# Designing a minibinder against a SpoVT-AbrB domain-containing protein

The target is a SpoVT-AbrB domain-containing protein from unclassified Euryarchaeota.

Target sequence: MGVKSVKCGKCGKTMKHKKETRMGIIVHIEECSTCGKKLLDYDDAIKLQQKVLLELEEERTVLSIGNSIGITFPTWLRKIFRRGDKVRIRFDWDKMEATLVKS

Starting binder: QPYPFFFFIDKDGKVEYDLGDYVDDYSIEELEESLALFERIRKMLGISIDEFLVEYTDKDGNTRYFNPMKDGYEKLLKVYLKKKKKQ

Co-folded model of the target and the binder:
Amino acid sequence: MGVKSVKCGKCGKTMKHKKETRMGIIVHIEECSTCGKKLLDYDDAIKLQQKVLLELEEERTVLSIGNSIGITFPTWLRKIFRRGDKVRIRFDWDKMEATLVKS
Amino acid sequence: QPYPFFFFIDKDGKVEYDLGDYVDDYSIEELEESLALFERIRKMLGISIDEFLVEYTDKDGNTRYFNPMKDGYEKLLKVYLKKKKKQ
Repeated sequence: MGVKSVKCGKCGKTMKHKKETRMGIIVHIEECSTCGKKLLDYDDAIKLQQKVLLELEEERTVLSIGNSIGITFPTWLRKIFRRGDKVRIRFDWDKMEATLVKS
Repeated sequence: QPYPFFFFIDKDGKVEYDLGDYVDDYSIEELEESLALFERIRKMLGISIDEFLVEYTDKDGNTRYFNPMKDGYEKLLKVYLKKKKKQ
């Protein structure tokens, strides 16, 4: 099994390849034993981001908007859902869940 | 495709964690929410803000590194402190 040899940009020493478990996902890390810097594999970072996004939950209070009601999007969704966008809303009665999909 | 740790790659392949233009419009409450989100994510991942660099290849073929938790957090904090001082 080949191990990618990576040198620390500050220390010049070969970084140590290791595996760590984060959020139940095994991730591959190169670590400099001298300065403590860690390089996280890009594909593993994406997997961690997806896991975080799936586990994030936000509670929003339903607001009165004229004679109707609404909720606001949390700030971390504003690059995805913007003013003027259309969304499709589907409701699952068995789960009491609404799904919003950007059109 | 999505950025690691809530960055987004724009159409030119640039890492979009520089939210400066967008976060300047945030209210103080929205900035506090965003800062708290970074702390929640840090705790979920079990890392310090300075701990992780992510390696990527830019569109010119060069190896680059960024720290998604540090760069985004410091940007948000700077904007927040500026607005809080004016209040």

All structures and binding effects here are computed estimates that only experiments could confirm.

## Round 1: T63->I

Introduce T63->I and what you get is no real shift in predicted binding. This position in the binder's fourth strand makes no lasting target contact as threonine or isoleucine. Binder F5 newly meets target W76, to no evident benefit. The starting design remains the parent.

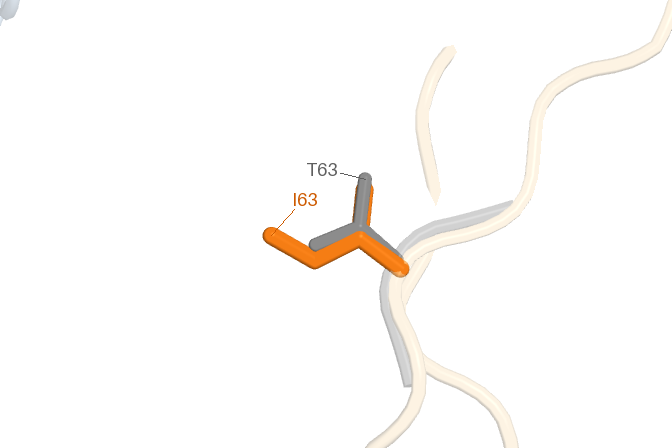
T63->I, with no target residue near enough to draw; close-ups show the old side chain in gray, the new in orange and target residues in blue. Only one of the repeated predictions is pictured each time, with dashes for its possible hydrogen bonds; the description keeps to bonds found in a majority of the models.

## Round 2: E33->Y + R40->Y + I41->M + L53->I

Should E33->Y + R40->Y + I41->M + L53->I be adopted, the target is expected to be held more weakly. In the parent's first helix, E33 forms a salt bridge with target R60, R40 hydrogen-bonds to the backbone of target E57, and I41 rests against target V52. Binder L53 pairs with a target strand. Tyrosines cannot supply the lost charges, which may matter, but the variant's placement is too uncertain to read new contacts. The parent stays.

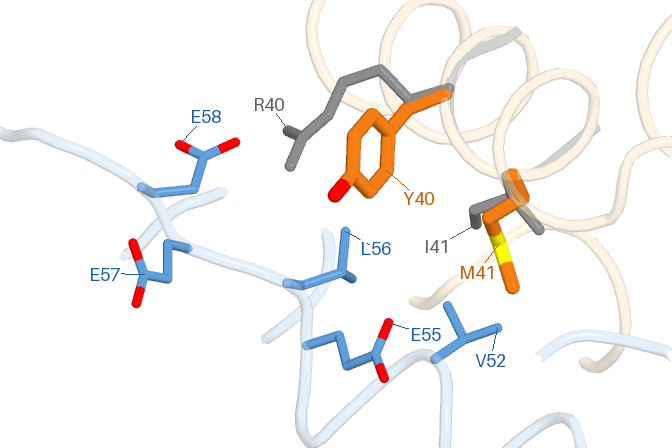
R40->Y and I41->M, with the variant laid onto the earlier pose, beside target V52, L56, E57 and E58.

## Round 3: F5->P

Following F5->P, this binder is predicted to bind about as tightly as the parent. The loop phenylalanine only grazes target Q49, and proline has no stable partner, so the ring seems dispensable. A salt bridge between binder E51 and target R22 also goes, at no clear cost. The change is not kept.

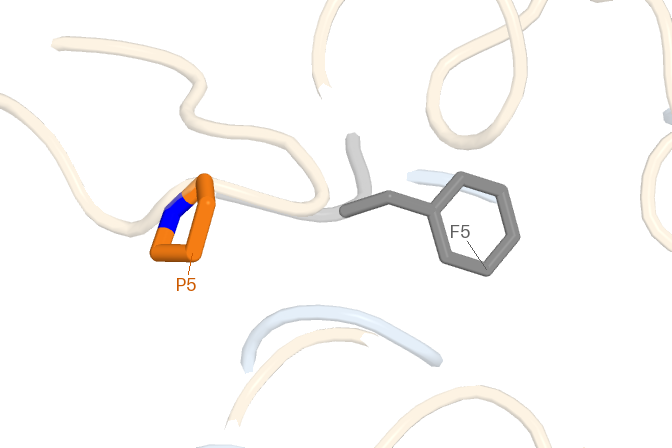
F5->P, with the old binder laid onto the new pose and no target residue near enough to draw.

## Round 4: P2->N

P2->N on the target: probable wash. Proline, near the binder's N-terminus, brushes target Q49, while asparagine finds no regular contact. Little is given up and nothing gained, so the parent stays.

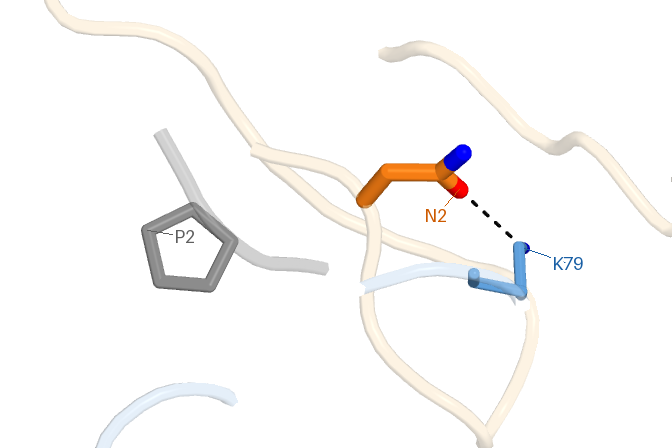
P2->N, with the old binder laid onto the new pose, near target K79.

## Round 5: P4->K + E16->Y + L45->I

If the binder undergoes P4->K + E16->Y + L45->I, its complex should form about as readily, by prediction. Neither K4 nor Y16 engages the target. In the first helix, L45 lies against target M23, L48 and V52, with a backbone hydrogen bond to R22; isoleucine retains only V52. New contacts from binder F5 to target Q49 and binder D18 to target K79 may compensate. The set is dropped.

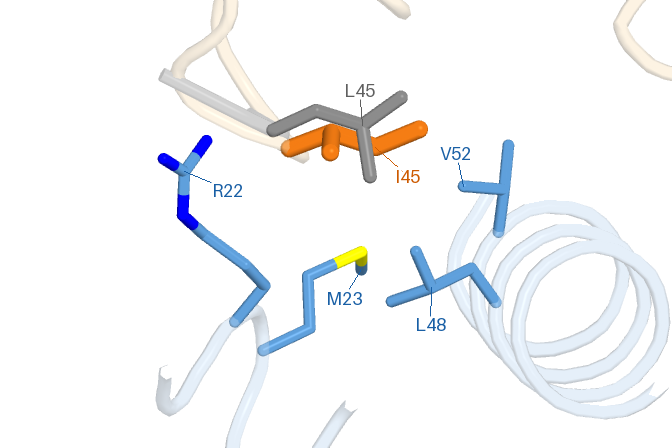
L45->I beside target R22, M23, L48 and V52.

## Round 6: D18->P

Due to D18->P, the modelled interaction is reinforced. The loop aspartate has no lasting contact and proline only skims target K79, so the benefit looks indirect. Binder F7 now leans on target Y42, the backbone of binder I9 hydrogen-bonds to that tyrosine, and binder E55 pairs backbones with target L40. Meanwhile binder E51 lets go of target R22 and K38. Proline restricts the backbone and may favor this arrangement. The variant becomes the parent.

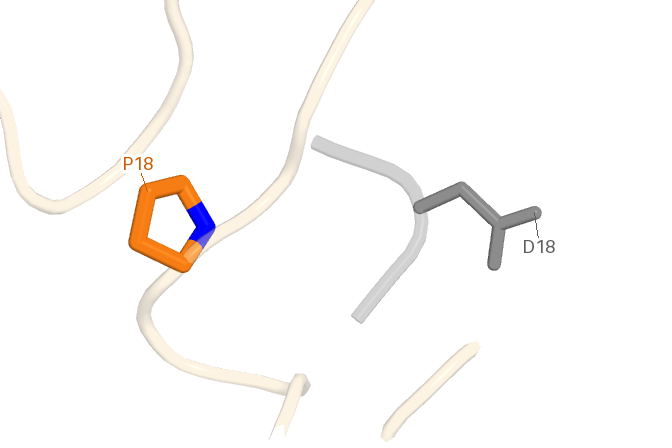
D18->P, with the old binder laid onto the new pose and no target residue near enough to draw.

## Round 7: S34->L

Introduce S34->L and the predicted result is an improvement in binding. Serine, in the first helix, hydrogen-bonds to target T75; leucine instead fits against both T75 and W76. Covering the tryptophan with a hydrophobic side chain probably outweighs the lost bond, especially as binder E33 now hydrogen-bonds to T75. Binder Y26 also reaches target K79. The change is carried forward.

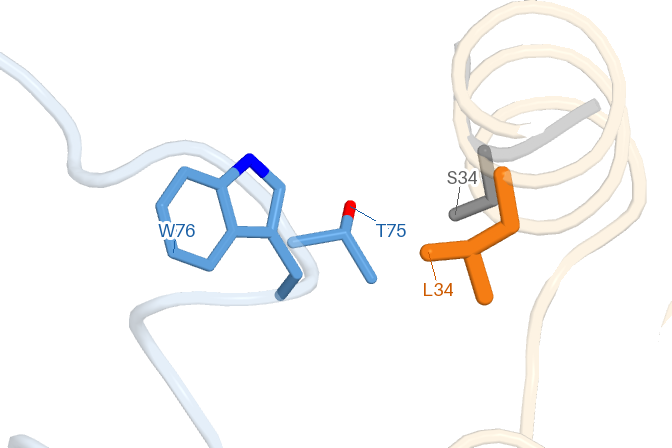
S34->L beside target T75 and W76.

## Round 8: F8->P

Should F8->P be adopted, the model expects the target to be held more weakly. F8, in the first strand, has only a glancing contact with target Y42, and proline has none. Elsewhere, binder E55 loses its backbone pairing with target L40 and Y42, and binder F66 leaves Y42, although binder F52 and V54 gain contacts. Proline lacks a backbone NH and may distort the binder's sheet. The parent stays.

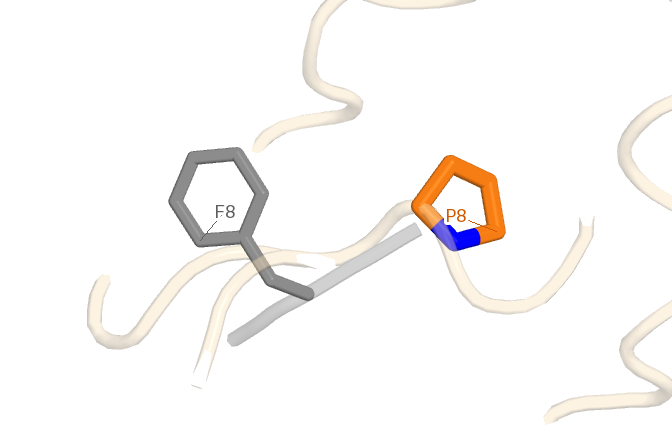
F8->P, with the old binder laid onto the new pose and no target residue near enough to draw.

## Round 9: F5->S + F8->Y + E39->D + Y65->E

Following F5->S + F8->Y + E39->D + Y65->E, this binder is predicted to bind more tightly. In the fourth strand, E65 keeps the tyrosine's contact with target L39 and adds a salt bridge to target K37, which binder L53 now touches too. S5 gives up a backbone hydrogen bond to target Q49 and contact with target L53. Y8 grazes target Y42 as before, and position 39 stays clear of the target. The new charge pair is a plausible cause, though it is not tested alone. All four changes enter the parent.

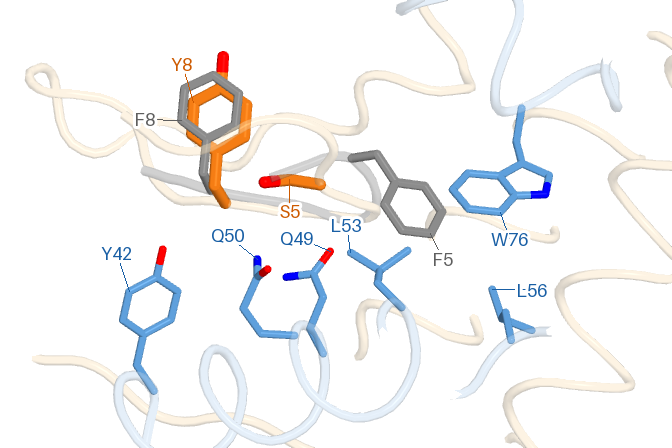
F5->S and F8->Y, with target Y42, Q49, L53 and W76 among the residues drawn.

## Round 10: P4->K + F7->L + V54->L + E55->Q

P4->K + F7->L + V54->L + E55->Q on the target: probable impairment. Binder P4 by now nestles against target L53, W76 and I80, and lysine loses all of them. F7 covers target Y42, A45, I46 and Q49, whereas leucine makes only faint contacts. In the third strand, the new leucine adds target L40, but glutamine loses the backbone pairing with L40 and Y42 while removing the like charge near D41. Lost hydrophobic cover and strand pairing could both contribute. The parent stays.

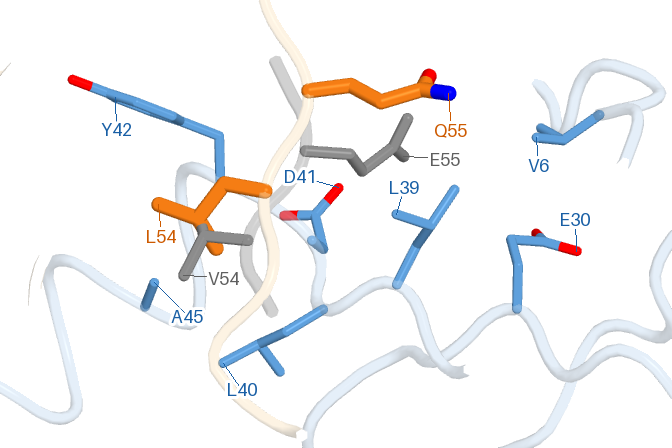
E55->Q and V54->L beside target L39, L40, D41, Y42 and A45.

## Round 11: Y8->I + L19->E + D21->W

If the binder undergoes Y8->I + L19->E + D21->W, its complex is predicted to form far less readily. L19 lies against target W76, the backbone of D21 hydrogen-bonds to target K79, and Y8 brushes target Y42; none of the replacements holds a contact. Binder F6 also loses its bond to target Q49. Glutamate is a poor substitute for leucine against a tryptophan, but the blame cannot be assigned to one change. The set is dropped.

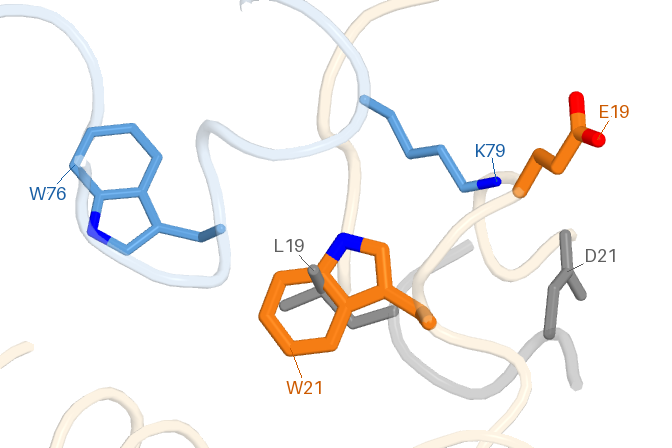
L19->E and D21->W, with the old binder laid onto the new pose, near target W76 and K79.

## Round 12: F7->M + R40->E + L53->V + E55->D

Due to F7->M + R40->E + L53->V + E55->D, the computed interaction is undermined. M7 retains target Y42 and the backbone bond to Q49 but no longer covers A45 and I46. Reversing the charge at binder position 40 removes a salt bridge with target E58 and puts an acid beside an acidic stretch. The shorter V53 loses target K37, while D55 preserves the strand pairing. Several small losses may add up. The parent stays.

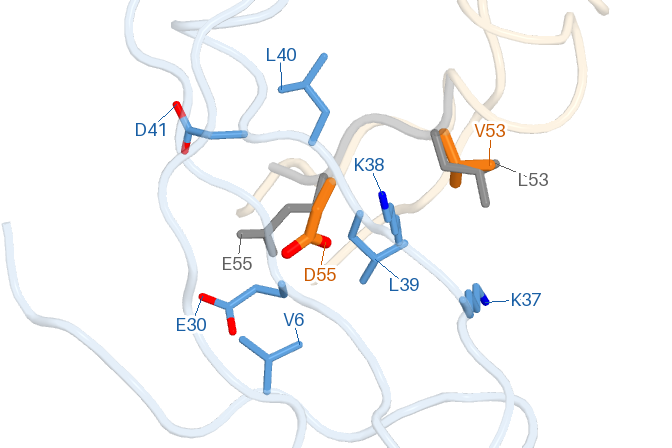
E55->D and L53->V beside target K37, K38, L39, L40 and D41.

## Round 13: R42->M + I47->V + E55->A

Introduce R42->M + I47->V + E55->A and what you get is better predicted binding. Binder position 42 has no target contact either way, and V47 sheds only a faint one with target R22. A55 keeps the contact with target L39 and the backbone pairing with L40 and Y42, without a negative charge near D41. Relieved repulsion is a reasonable inference, though unproven: glutamine and aspartate also ease that clash, but appear in poorer variants with other losses. All three changes are carried forward.

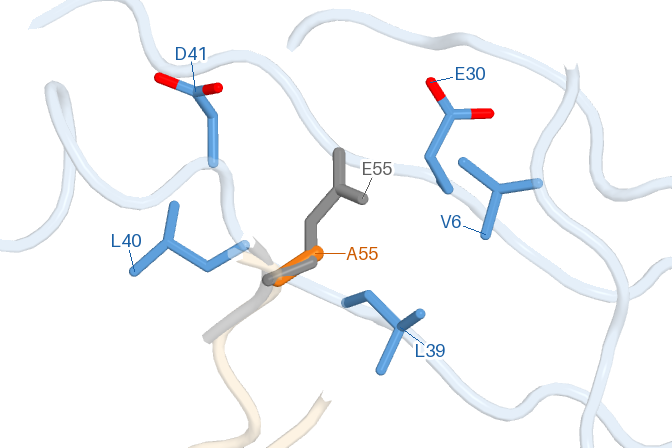
E55->A beside target L39, L40 and D41.

## Round 14: S5->P + M44->I + S48->T

Should S5->P + M44->I + S48->T be adopted, the target is expected to be held about equally tightly. I44, in the first helix, meets the same target residues as methionine: M23, V52, E55 and L56. P5 reaches target L53, and T48 stays out of contact. Binder P4 trades target I80 for I46, while binder L45 and F66 each lose a partner. The gains and losses seem to cancel, and the parent stays.

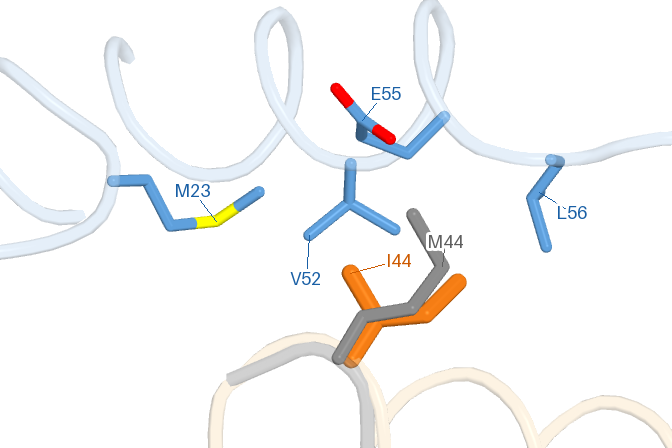
M44->I beside target M23, V52, E55 and L56.

## Round 15: F6->Y + I9->R + Y56->L

Following F6->Y + I9->R + Y56->L, this binder is predicted to bind less tightly. Binder I9 sits against target Y42 and hydrogen-bonds to it through the backbone; arginine keeps only a marginal contact. L56 still meets Y42, though without an aromatic ring. Y6 keeps the bond to target Q49 and contact with target L53, and adds I80. A looser enclosure of Y42 may explain the decline. The set is dropped.

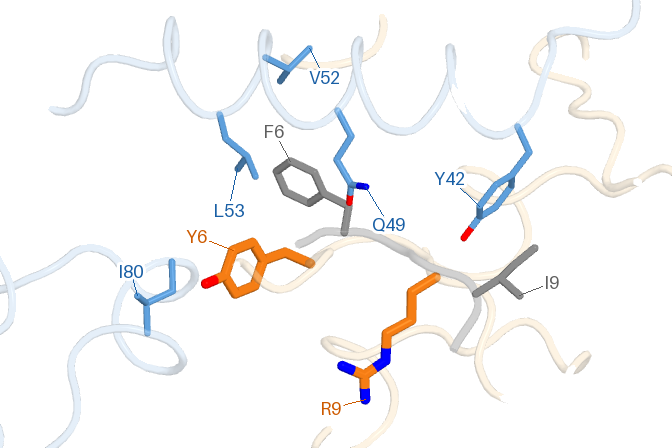
F6->Y and I9->R beside target Y42, Q49, V52, L53 and I80.

## Round 16: Y22->D

Y22->D on the target: probably a wash. The loop tyrosine skims target K79, and aspartate forms a salt bridge with it. Binder D21 already pairs with that lysine, so another acid may add little. The change is not kept.

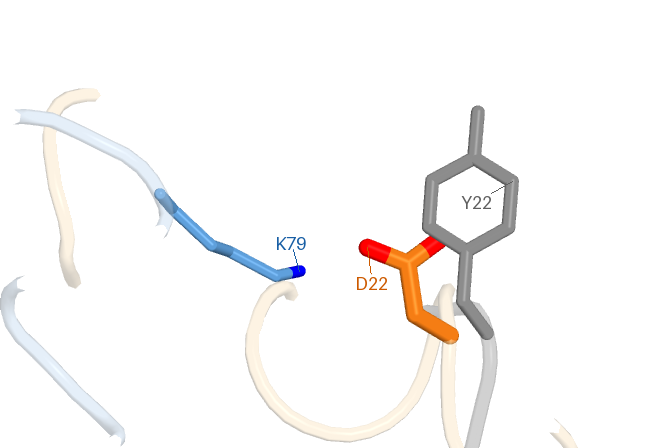
Y22->D beside target K79.

## Round 17: D21->E + M42->T + K59->E + E65->Y

If the binder undergoes D21->E + M42->T + K59->E + E65->Y, its modelled complex forms far less readily. E21 replaces the salt bridge to target K79 with a backbone hydrogen bond. Y65 still touches target L39 but cannot pair charges with K37. Binder positions 42 and 59 remain out of contact. The lost salt bridges are the likeliest cause, consistent with round 9, though neither is isolated. The parent stays.

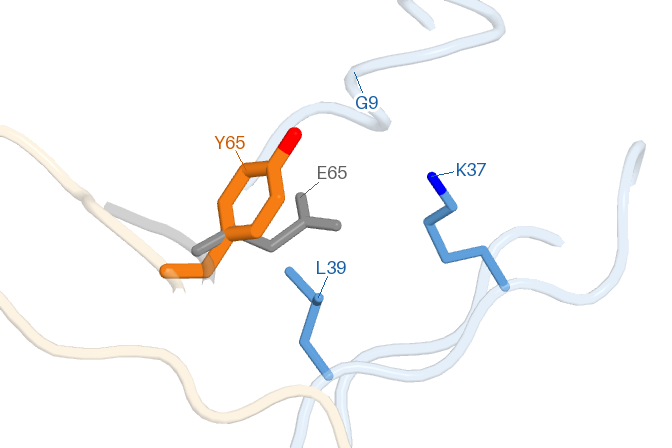
E65->Y beside target G9, K37 and L39.

## Round 18: S5->P + M44->I + K86->E

Due to S5->P + M44->I + K86->E, the interaction is predicted to be essentially undisturbed. As in round 14, I44 preserves methionine's contacts, P5 meets target L53, and binder P4 shifts from target I80 to I46. Position 86, in the binder's second helix, has no lasting target contact with either charge. The parent stays.

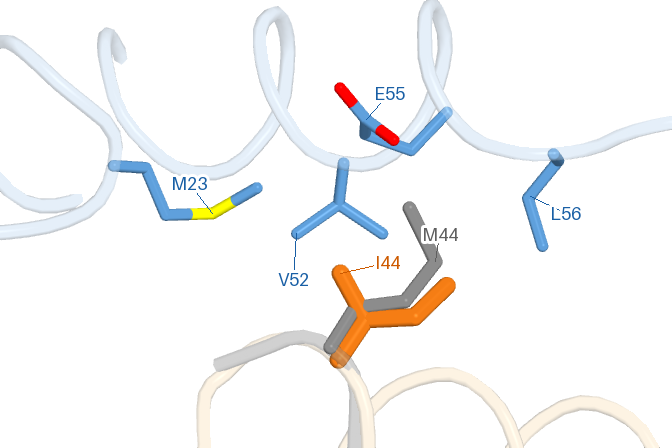
M44->I with target M23, V52, E55 and L56.

## The resulting design

The best design is the one from round 13, carrying F5->S + F8->Y + D18->P + S34->L + E39->D + R42->M + I47->V + E55->A + Y65->E. Its predicted binding is far better than the starting binder's, and its interface is modelled with confidence.

Final binder: QPYPSFFYIDKDGKVEYPLGDYVDDYSIEELEELLALFDRIMKMLGVSIDEFLVAYTDKDGNTREFNPMKDGYEKLLKVYLKKKKKQ

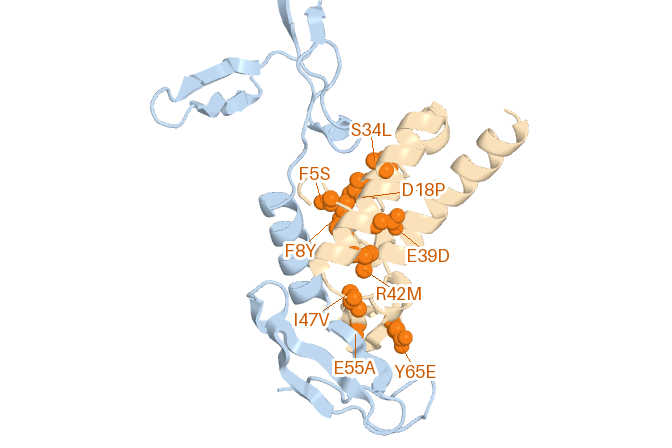
The whole final complex, with the target in pale blue, the binder in pale orange and side chains that differ from the start as orange spheres.

## What this target wants from a binder

The predictions favor a binder strand, here positions 53 to 55, that pairs backbones with target L40 and Y42. A small neutral residue suits binder position 55, near target D41, and an acid suits position 65, facing target K37.

They also favor hydrophobic cover for the target helix from Y42 to L53. Binder F7, I9, V54, Y56 and F66 surround Y42, while F6, I41, M44 and L45 cover the helix further along. Position 44 accepts methionine or isoleucine. Target W76 likewise favors nonpolar partners, supplied by binder P4, L19, L34 and L37. Leucine at 34 and proline at 18, which seems to act indirectly, are the gains shown by single changes.

Around these patches, the favored design pairs binder D21 with target K79, E30 with R78, E33 with R60, and R40 with E58, though an extra acid for K79 brings no predicted gain. The predictions argue against proline at binder position 8. Less firmly, since these changes come in groups, they disfavor replacing F7, placing charges at 9 or 19, and breaking the salt bridges from 21, 40 or 65.